# A nanobody against an S26 signal peptidase

A tryptophan on a short helix was the landmark of our site, with a phenylalanine, a glutamate and several prolines nearby. The target was an S26 family signal peptidase from Actinomycetes, and the binder was a 126-residue nanobody. Every structure and outcome here was computed, and nothing was measured.

Target sequence: MIRIAVVDGSSMAPTLRDGDRVLVRRTRRVRRGDITLIAMPAGWILKRVTGLPGDAGVPPGTYHVLGDNADASIDSREFGCVPAAWVYGVVVRLMASSSKPVSG

Starting nanobody: EVQLVESGGGLVQAGDSLRLSCTASGRTISTRFVAWFRQAPGKEREFVSVILVRFGSTDYADSVRGRFSISADSAKNTVYLQMNSLKPEDTAVYYCAVRDPGSVGSPYGPDGYAHWGQGTQVTVSS

Folding the sequences together gives this model.
Amino acid sequence: MIRIAVVDGSSMAPTLRDGDRVLVRRTRRVRRGDITLIAMPAGWILKRVTGLPGDAGVPPGTYHVLGDNADASIDSREFGCVPAAWVYGVVVRLMASSSKPVSG
Amino acid sequence: EVQLVESGGGLVQAGDSLRLSCTASGRTISTRFVAWFRQAPGKEREFVSVILVRFGSTDYADSVRGRFSISADSAKNTVYLQMNSLKPEDTAVYYCAVRDPGSVGSPYGPDGYAHWGQGTQVTVSS
Repeated sequence: MIRIAVVDGSSMAPTLRDGDRVLVRRTRRVRRGDITLIAMPAGWILKRVTGLPGDAGVPPGTYHVLGDNADASIDSREFGCVPAAWVYGVVVRLMASSSKPVSG
Repeated sequence: EVQLVESGGGLVQAGDSLRLSCTASGRTISTRFVAWFRQAPGKEREFVSVILVRFGSTDYADSVRGRFSISADSAKNTVYLQMNSLKPEDTAVYYCAVRDPGSVGSPYGPDGYAHWGQGTQVTVSS
């Protein structure tokens, strides 16, 4: 299953900027370096997986996740590894941001 | 240093509801995992529920899923556990715990948590 997500915020900058559109594949198969869409009751967040189960300090069934923009990201530096069950899928491609003119 | 105080425990009958509170002082819990664990006499502490407060993400042990609900009020630095349809098997001391920044332990395991409350007793009679 593939869906389009619109990036909200700057935690993945400069890799993904506010307003960017990304293709997300729903999957539980996650590799190191994947950007994941993590489903939350109040919305979703995007973070890069930097630690997998089996790495030192990464418990089974969890991922260590970071935003690419450390100054603007609340991530595993603050809350530690997240349960793998919270991951919806992985970003497979960055699409261009909308080129439509800004309407008043 | 963060300090945690649980409240809301008591003696109730099977089928009743209770709401537990865990209020933190000393540090905000808004960017942290906060969890409830419980311990029955002669047993190890077991995971009940967890919330990542900033994002409202939650999970539950299978034995309580659908009956218990965890929530937070960041302005009050407080996490709640709403316990519905209580069973005698839910009888335990309930502890809240806060995960430290950079913890390498699982949010589902007690070893992932450095700060614990004193506990509040919940007793469910049949």

Numbering ran sequentially along each chain, without an antibody scheme. In the starting model, the binder's CDR1 and CDR2 loops gathered around that tryptophan and phenylalanine, target W86 and F79, while CDR3 lay along the target's neighboring loops. At each step, a script made one or more substitutions in the incumbent, the best binder so far, and the variant was compared with it.

## CDR3 and the target's loops

We began with S106N, at a CDR3 serine that rested against target P59. The variant's predicted affinity was seemingly far lower than the incumbent's, and the serine stayed. No reliable binding pose emerged, so there were no contacts to explain why a modestly larger polar side chain cost so much.

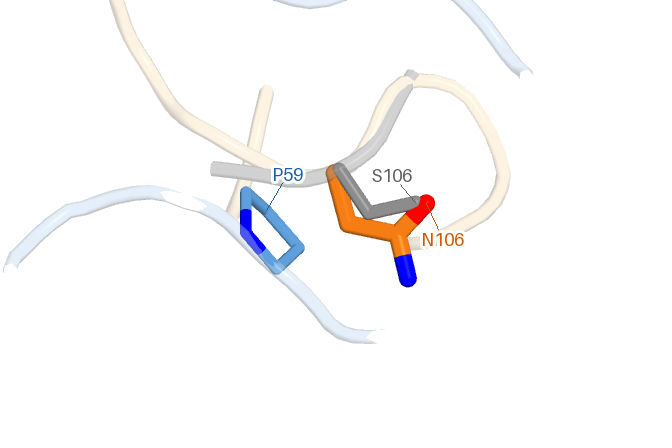
S106N beside target P59, with the old side chain in gray, the new one in orange and the target in blue. Here and below, any dashes link polar atoms that lie close in one sampled model; the discussion ignores those that don't recur across predictions.

V104A altered a nearby CDR3 valine, which lay against target G57. With it installed, the nanobody was predicted to be a superior binder, and it became the incumbent. The alanine only grazed target P59. A glycine offers little surface to bury, so the branched valine may have constrained the loop for little return.

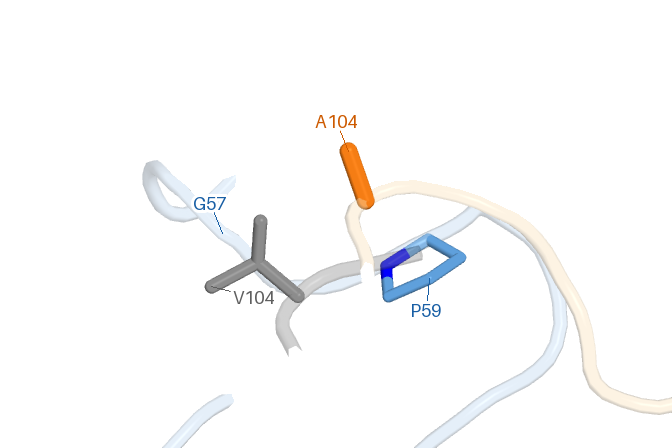
V104A with target G57 and P59.

## Around the hydrophobic patch

Next came F55L in CDR2, where the phenylalanine sat against target I45, I74 and F79. In our screen, it was predicted to weaken binding greatly and was dropped. The complex could not be modelled with confidence. Leucine is also hydrophobic, so what went missing was probably the ring's reach and flat face.

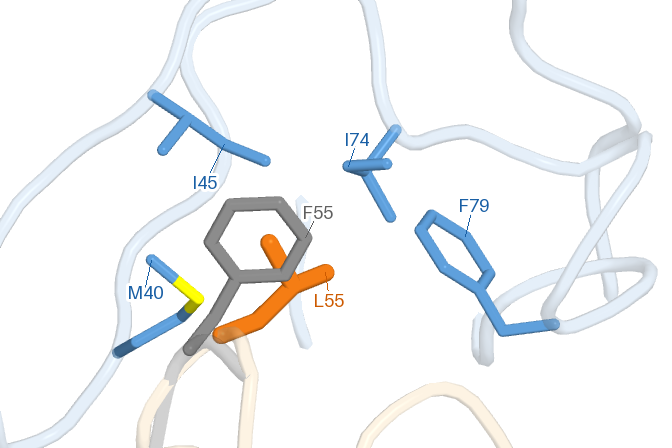
F55L among target M40, I45, I74 and F79.

F33A replaced a CDR1 phenylalanine that touched target F79, V82, P83 and W86. If it was introduced, the prediction ran, binding would weaken sharply, so the incumbent stood. No dependable pose was found. Presumably a methyl group left too much of this nonpolar surface uncovered.

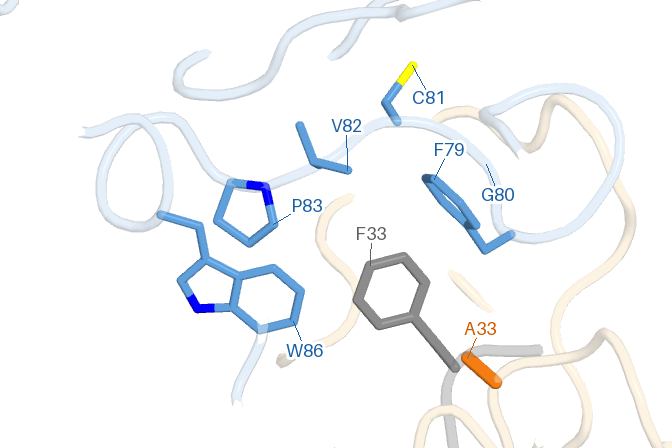
F33A facing target F79, V82, P83 and W86.

Out at the rim, S106L changed a serine that by now only brushed target P59. This substitution was expected to leave affinity about intact, and it was not adopted. The leucine skimmed target P60, G61 and T62, apparently burying too little to matter. Size alone therefore could not explain the earlier result with asparagine.

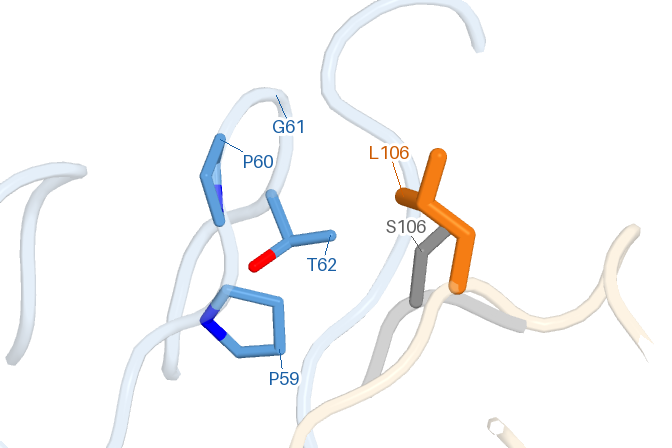
S106L beside target P59, P60, G61 and T62.

F33P took us back to the ring that met target F79, V82, P83 and W86. Against the incumbent, its computed binding was judged far worse, and it was discarded. Its placement on the target was uncertain. Proline has little reach and no backbone amide hydrogen, so it may have both lost packing and distorted the base of CDR1.

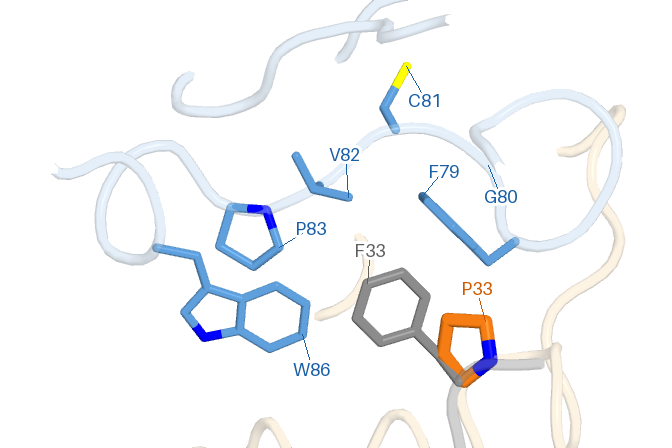
F33P with target F79 through P83 and W86.

F33Y added a hydroxyl to the same ring, amid the same target neighbors. The modelled affinity appeared far lower than the incumbent's, and phenylalanine remained. Again there was no trustworthy pose. One reading was that this spot could not accommodate a longer rigid side chain with a polar tip.

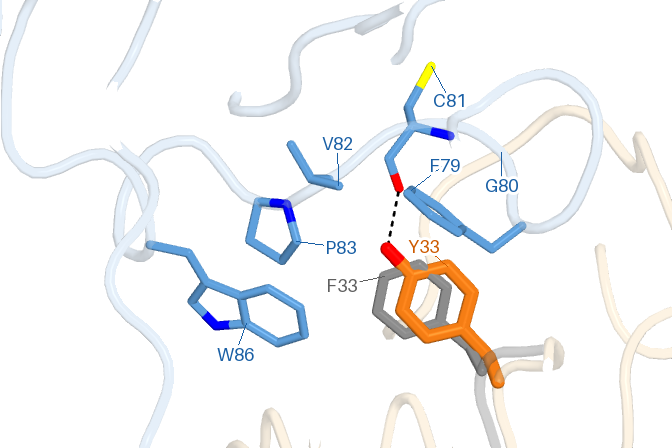
F33Y near target F79, V82, P83 and W86.

S57D changed a CDR2 serine lying against target M40 and W86. With aspartate installed, the nanobody was predicted to be a far inferior binder and was set aside. No convincing complex was obtained. A carboxylate is costly to strip of water, and methionine and tryptophan probably offered little compensation.

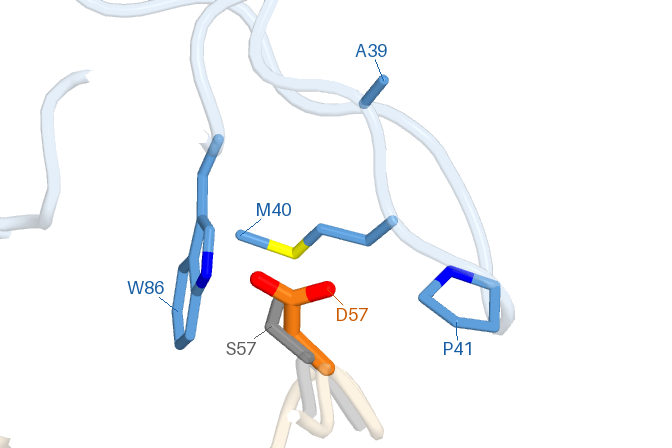
S57D with target A39, M40, P41 and W86.

## Along the helix bearing target E78

R99L replaced a CDR3 arginine that hydrogen-bonded to the backbone of target F79 and C81. Our screen predicted essentially unchanged binding, and the arginine was retained. The leucine made only glancing contact with target F79. The arginine's hydrogen bonds thus seemed to bring little net benefit, perhaps because water could satisfy the same groups.

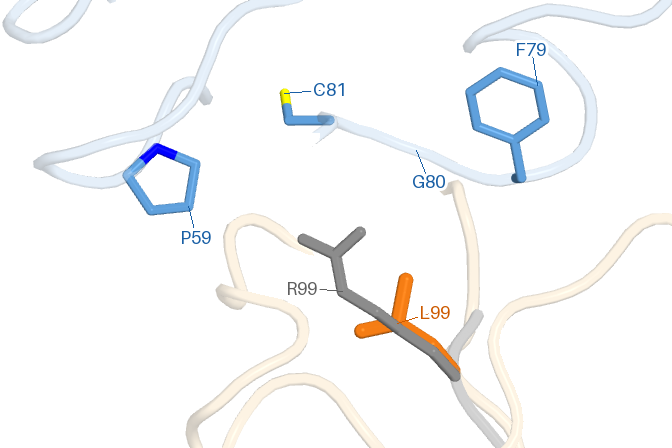
R99L near target P59, F79, G80 and C81.

T31N involved a CDR1 threonine that touched target I74 and E78 and hydrogen-bonded to the latter. If asparagine was introduced, binding was expected to improve, and this variant became the incumbent. The new residue kept both neighbors but lacked the hydrogen bond. The contacts did not explain the gain, though they suggested that the bond was dispensable.

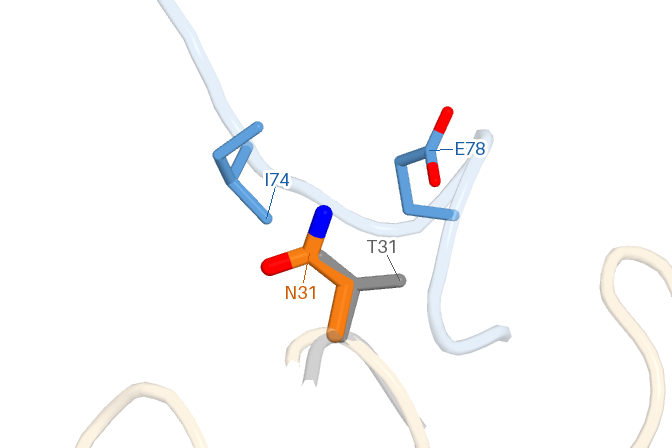
T31N beside target I74 and E78.

R99D revisited the arginine, still bonded to the backbone of target F79 and C81. It was expected to lower affinity greatly and was rejected. The variant had no well-defined pose. Since leucine had been tolerated, the likely trouble was the negative charge placed near backbone carbonyls and target E78.

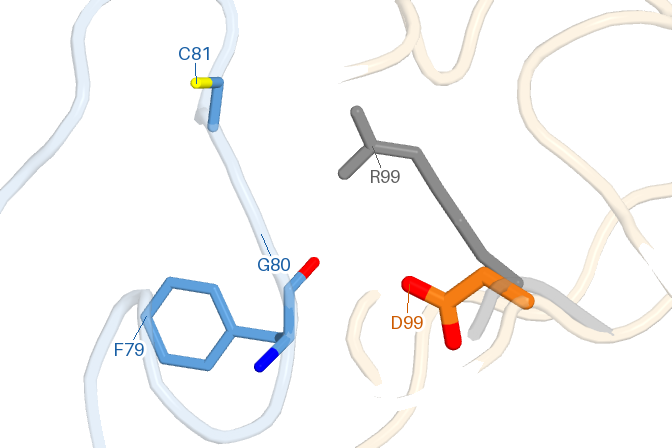
R99D, laid onto the earlier design's pose, with target F79, G80 and C81.

P101K exchanged a CDR3 proline that leaned on target R77 and E78. Its predicted binding was judged worse than the incumbent's, so proline stayed. The lysine formed a salt bridge with target E78 but no longer touched R77. Binder G102 gained a backbone hydrogen bond with that glutamate, while binder R32 lost its bond to the glutamate's backbone. The charge pair perhaps could not repay the loss of proline's fit and rigidity.

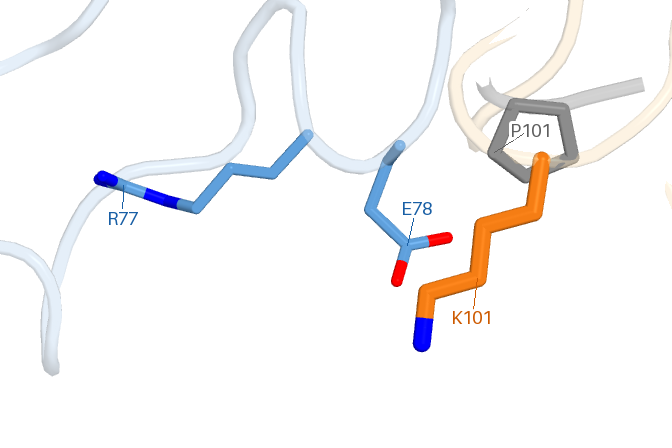
P101K with target R77 and E78.

## Beside target W86

S57E altered the serine next to target M40 and W86. Seemingly, the computed affinity fell far below the incumbent's, and the substitution was left behind. Glutamate still touched both residues, while binder Y108 lost a hydrogen bond to target W86. As with aspartate, an acid against a nonpolar surface was the probable cause.

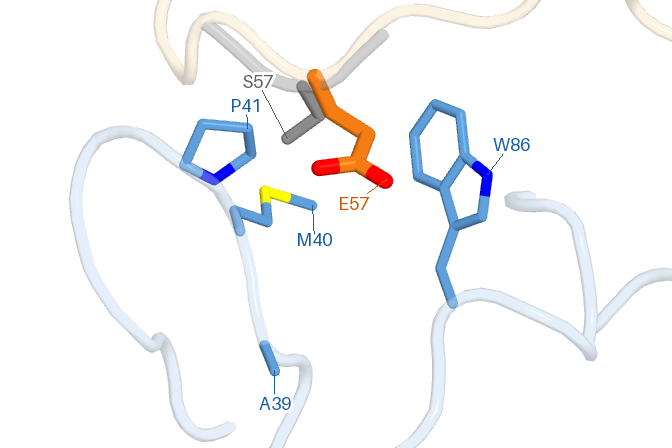
S57E among target A39, M40, P41 and W86.

F33M put methionine in place of the ring contacting target F79, V82, P83 and W86. With it installed, the design was modelled as a superior binder and took over as incumbent. The methionine lay against target V82 and W86, and the surrounding contacts shifted.

Binder S57 left target M40 and hydrogen-bonded to the backbone of target A39. The backbone of binder T58 bonded to target W86, binder P107 reached target T62, and binder R99 lost its bonds to target F79 and C81. Longer than alanine or proline and more pliable than either aromatic, methionine may have filled the space while letting the loops resettle.

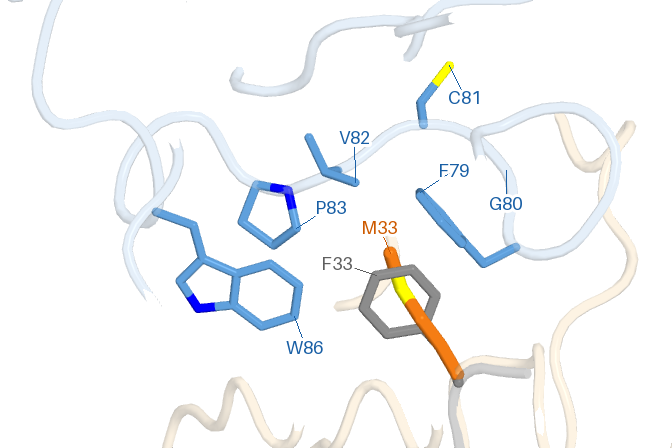
F33M facing target F79, V82, P83 and W86.

S57D then came up in this new setting, with the serine bonded to the backbone of target A39 and touching W86. In our screen, it was predicted to weaken binding severely and was not kept. Aspartate met target M40 and W86 but lost the hydrogen bond. Its charged side chain could not donate to a carbonyl, which probably added to the cost of burying an acid.

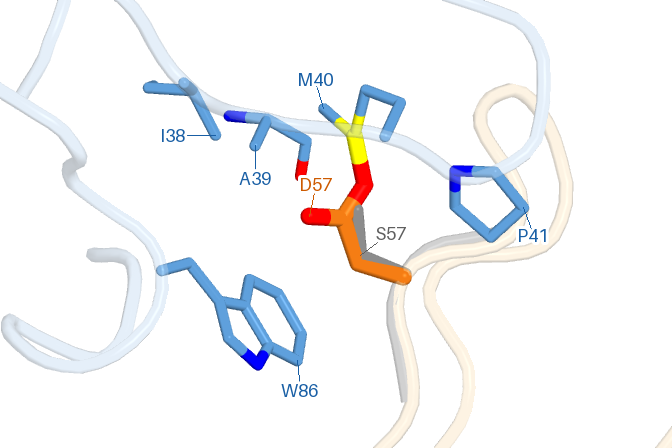
S57D with target I38, A39, M40, P41 and W86.

## Across the CDR3 and CDR2 surfaces

P101Y+A104W changed both the proline against target R77 and E78 and the alanine that brushed target G57 and P59. If the pair was introduced, binding was predicted to weaken, and the incumbent held.

The tyrosine touched target E78, and the tryptophan spread over target G57, V58, H64 and C81. Binder G102 and S103 gained backbone hydrogen bonds with target E78 and C81, respectively, and binder S106 settled against target P59. Yet binder R32 lost its bond to the E78 backbone, just as with P101K. That parallel cast suspicion on losing the proline, although neither substitution was tested alone.

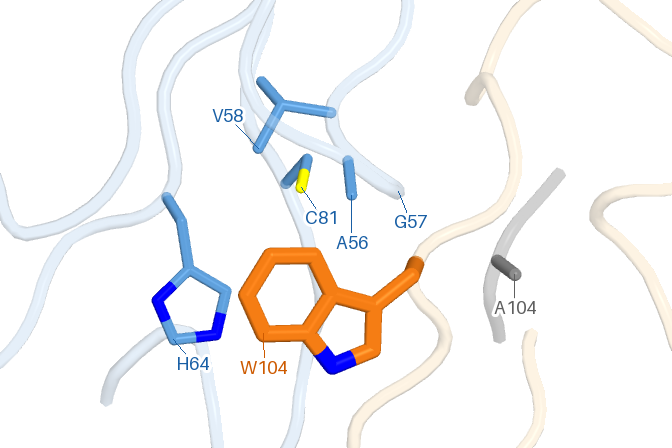
A104W with target A56, G57, V58, H64 and C81, the old binder laid onto the new pose.

D59V replaced a CDR2 aspartate that scarcely reached target W86. It was expected to lower affinity, and the aspartate remained. The valine did pack against target P83 and W86, so the contacts left the decline unexplained. Extra hydrophobic contact was evidently no guarantee of a better prediction.

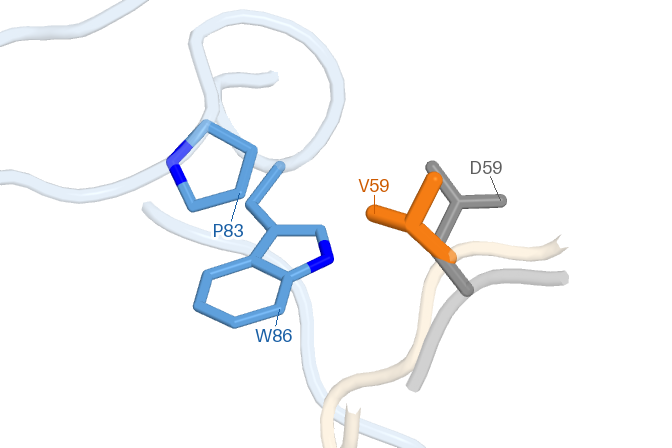
D59V beside target P83 and W86.

F55Y+S57L combined changes in CDR2. The phenylalanine had touched target M40, I45, I74 and F79, while the serine had touched target W86 and bonded to the A39 backbone. Set against the incumbent, the pair's computed binding was judged better, and both were carried forward.

The tyrosine kept a ring against target M40, I45 and F79 and hydrogen-bonded to the backbone of I74. The leucine gave up serine's bond and covered target I38, M40 and W86. Both looked well suited to a nonpolar surface edged by backbone groups, but the credit could not be divided between them.

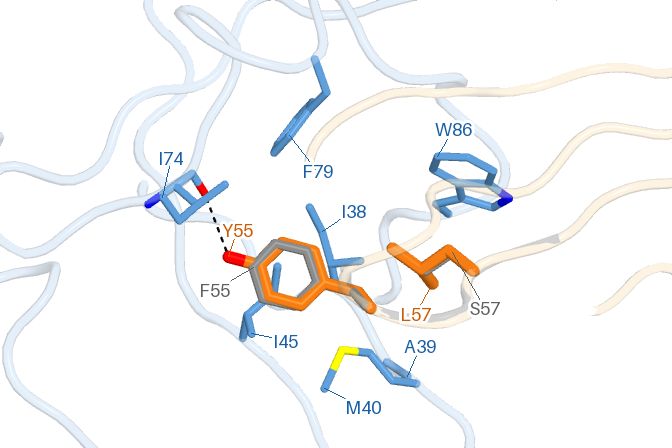
F55Y+S57L among target I38, A39, M40, I45, I74, F79 and W86.

Y108W enlarged a CDR3 aromatic that rested on target P83. The variant's predicted affinity appeared higher, and it replaced the incumbent. The tryptophan kept that contact and extended to target G61 and T62. Aromatic faces pack well against proline, and the broader indole plausibly covered more of the adjoining loop.

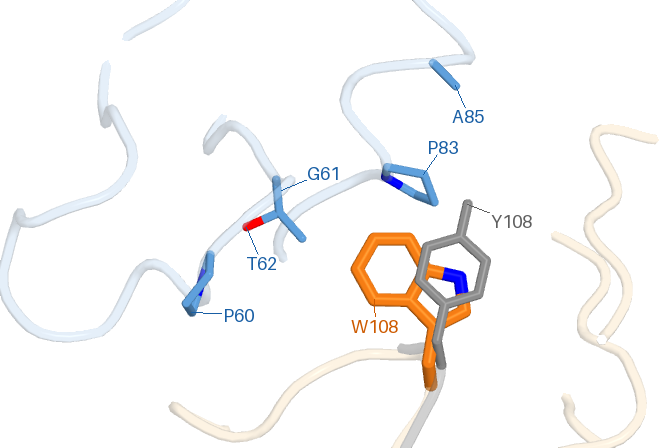
Y108W with target P60, G61, T62, P83 and A85.

## The whole interface

The best design overall carried T31N+F33M+F55Y+S57L+V104A+Y108W. It was predicted to bind far better than the starting nanobody, and its interface was modelled with confidence.

Final sequence: EVQLVESGGGLVQAGDSLRLSCTASGRTISNRMVAWFRQAPGKEREFVSVILVRYGLTDYADSVRGRFSISADSAKNTVYLQMNSLKPEDTAVYYCAVRDPGSAGSPWGPDGYAHWGQGTQVTVSS

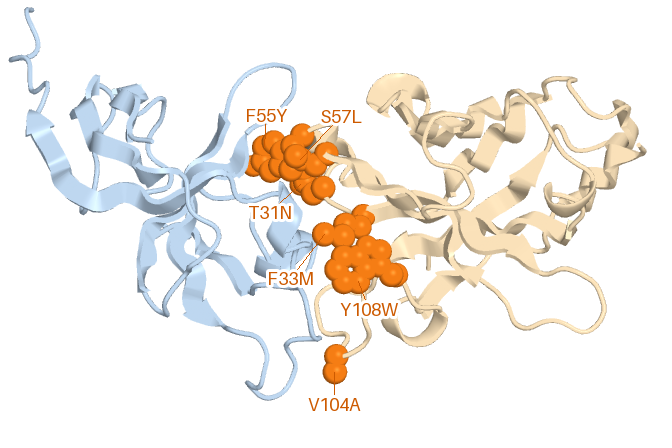
The final complex, with the target in pale blue, the binder in pale orange and side chains that differ from the start as orange spheres.

So what did this target want? The predictions favored closely fitted nonpolar cover for target M40, F79, V82 and W86, supplied by binder positions 33, 52, 55 and 57. At 33 they preferred flexible methionine to phenylalanine, and strongly disfavored alanine, proline and tyrosine. At 55 they favored an aromatic ring over leucine, with tyrosine doing well when paired with leucine at 57. Binder L52 was never varied.

Around that center, the predictions favored a broad aromatic at binder position 108 over target P83, proline at 101 against the target's helix, asparagine at 31 and a small side chain at 104. They argued against acids at binder positions 57 and 99, asparagine at 106 and valine at 59. An added salt bridge or a larger footprint did not by itself improve predicted binding, and the favored side chains were mostly those that appeared to match the shape and polarity of the surface beneath them.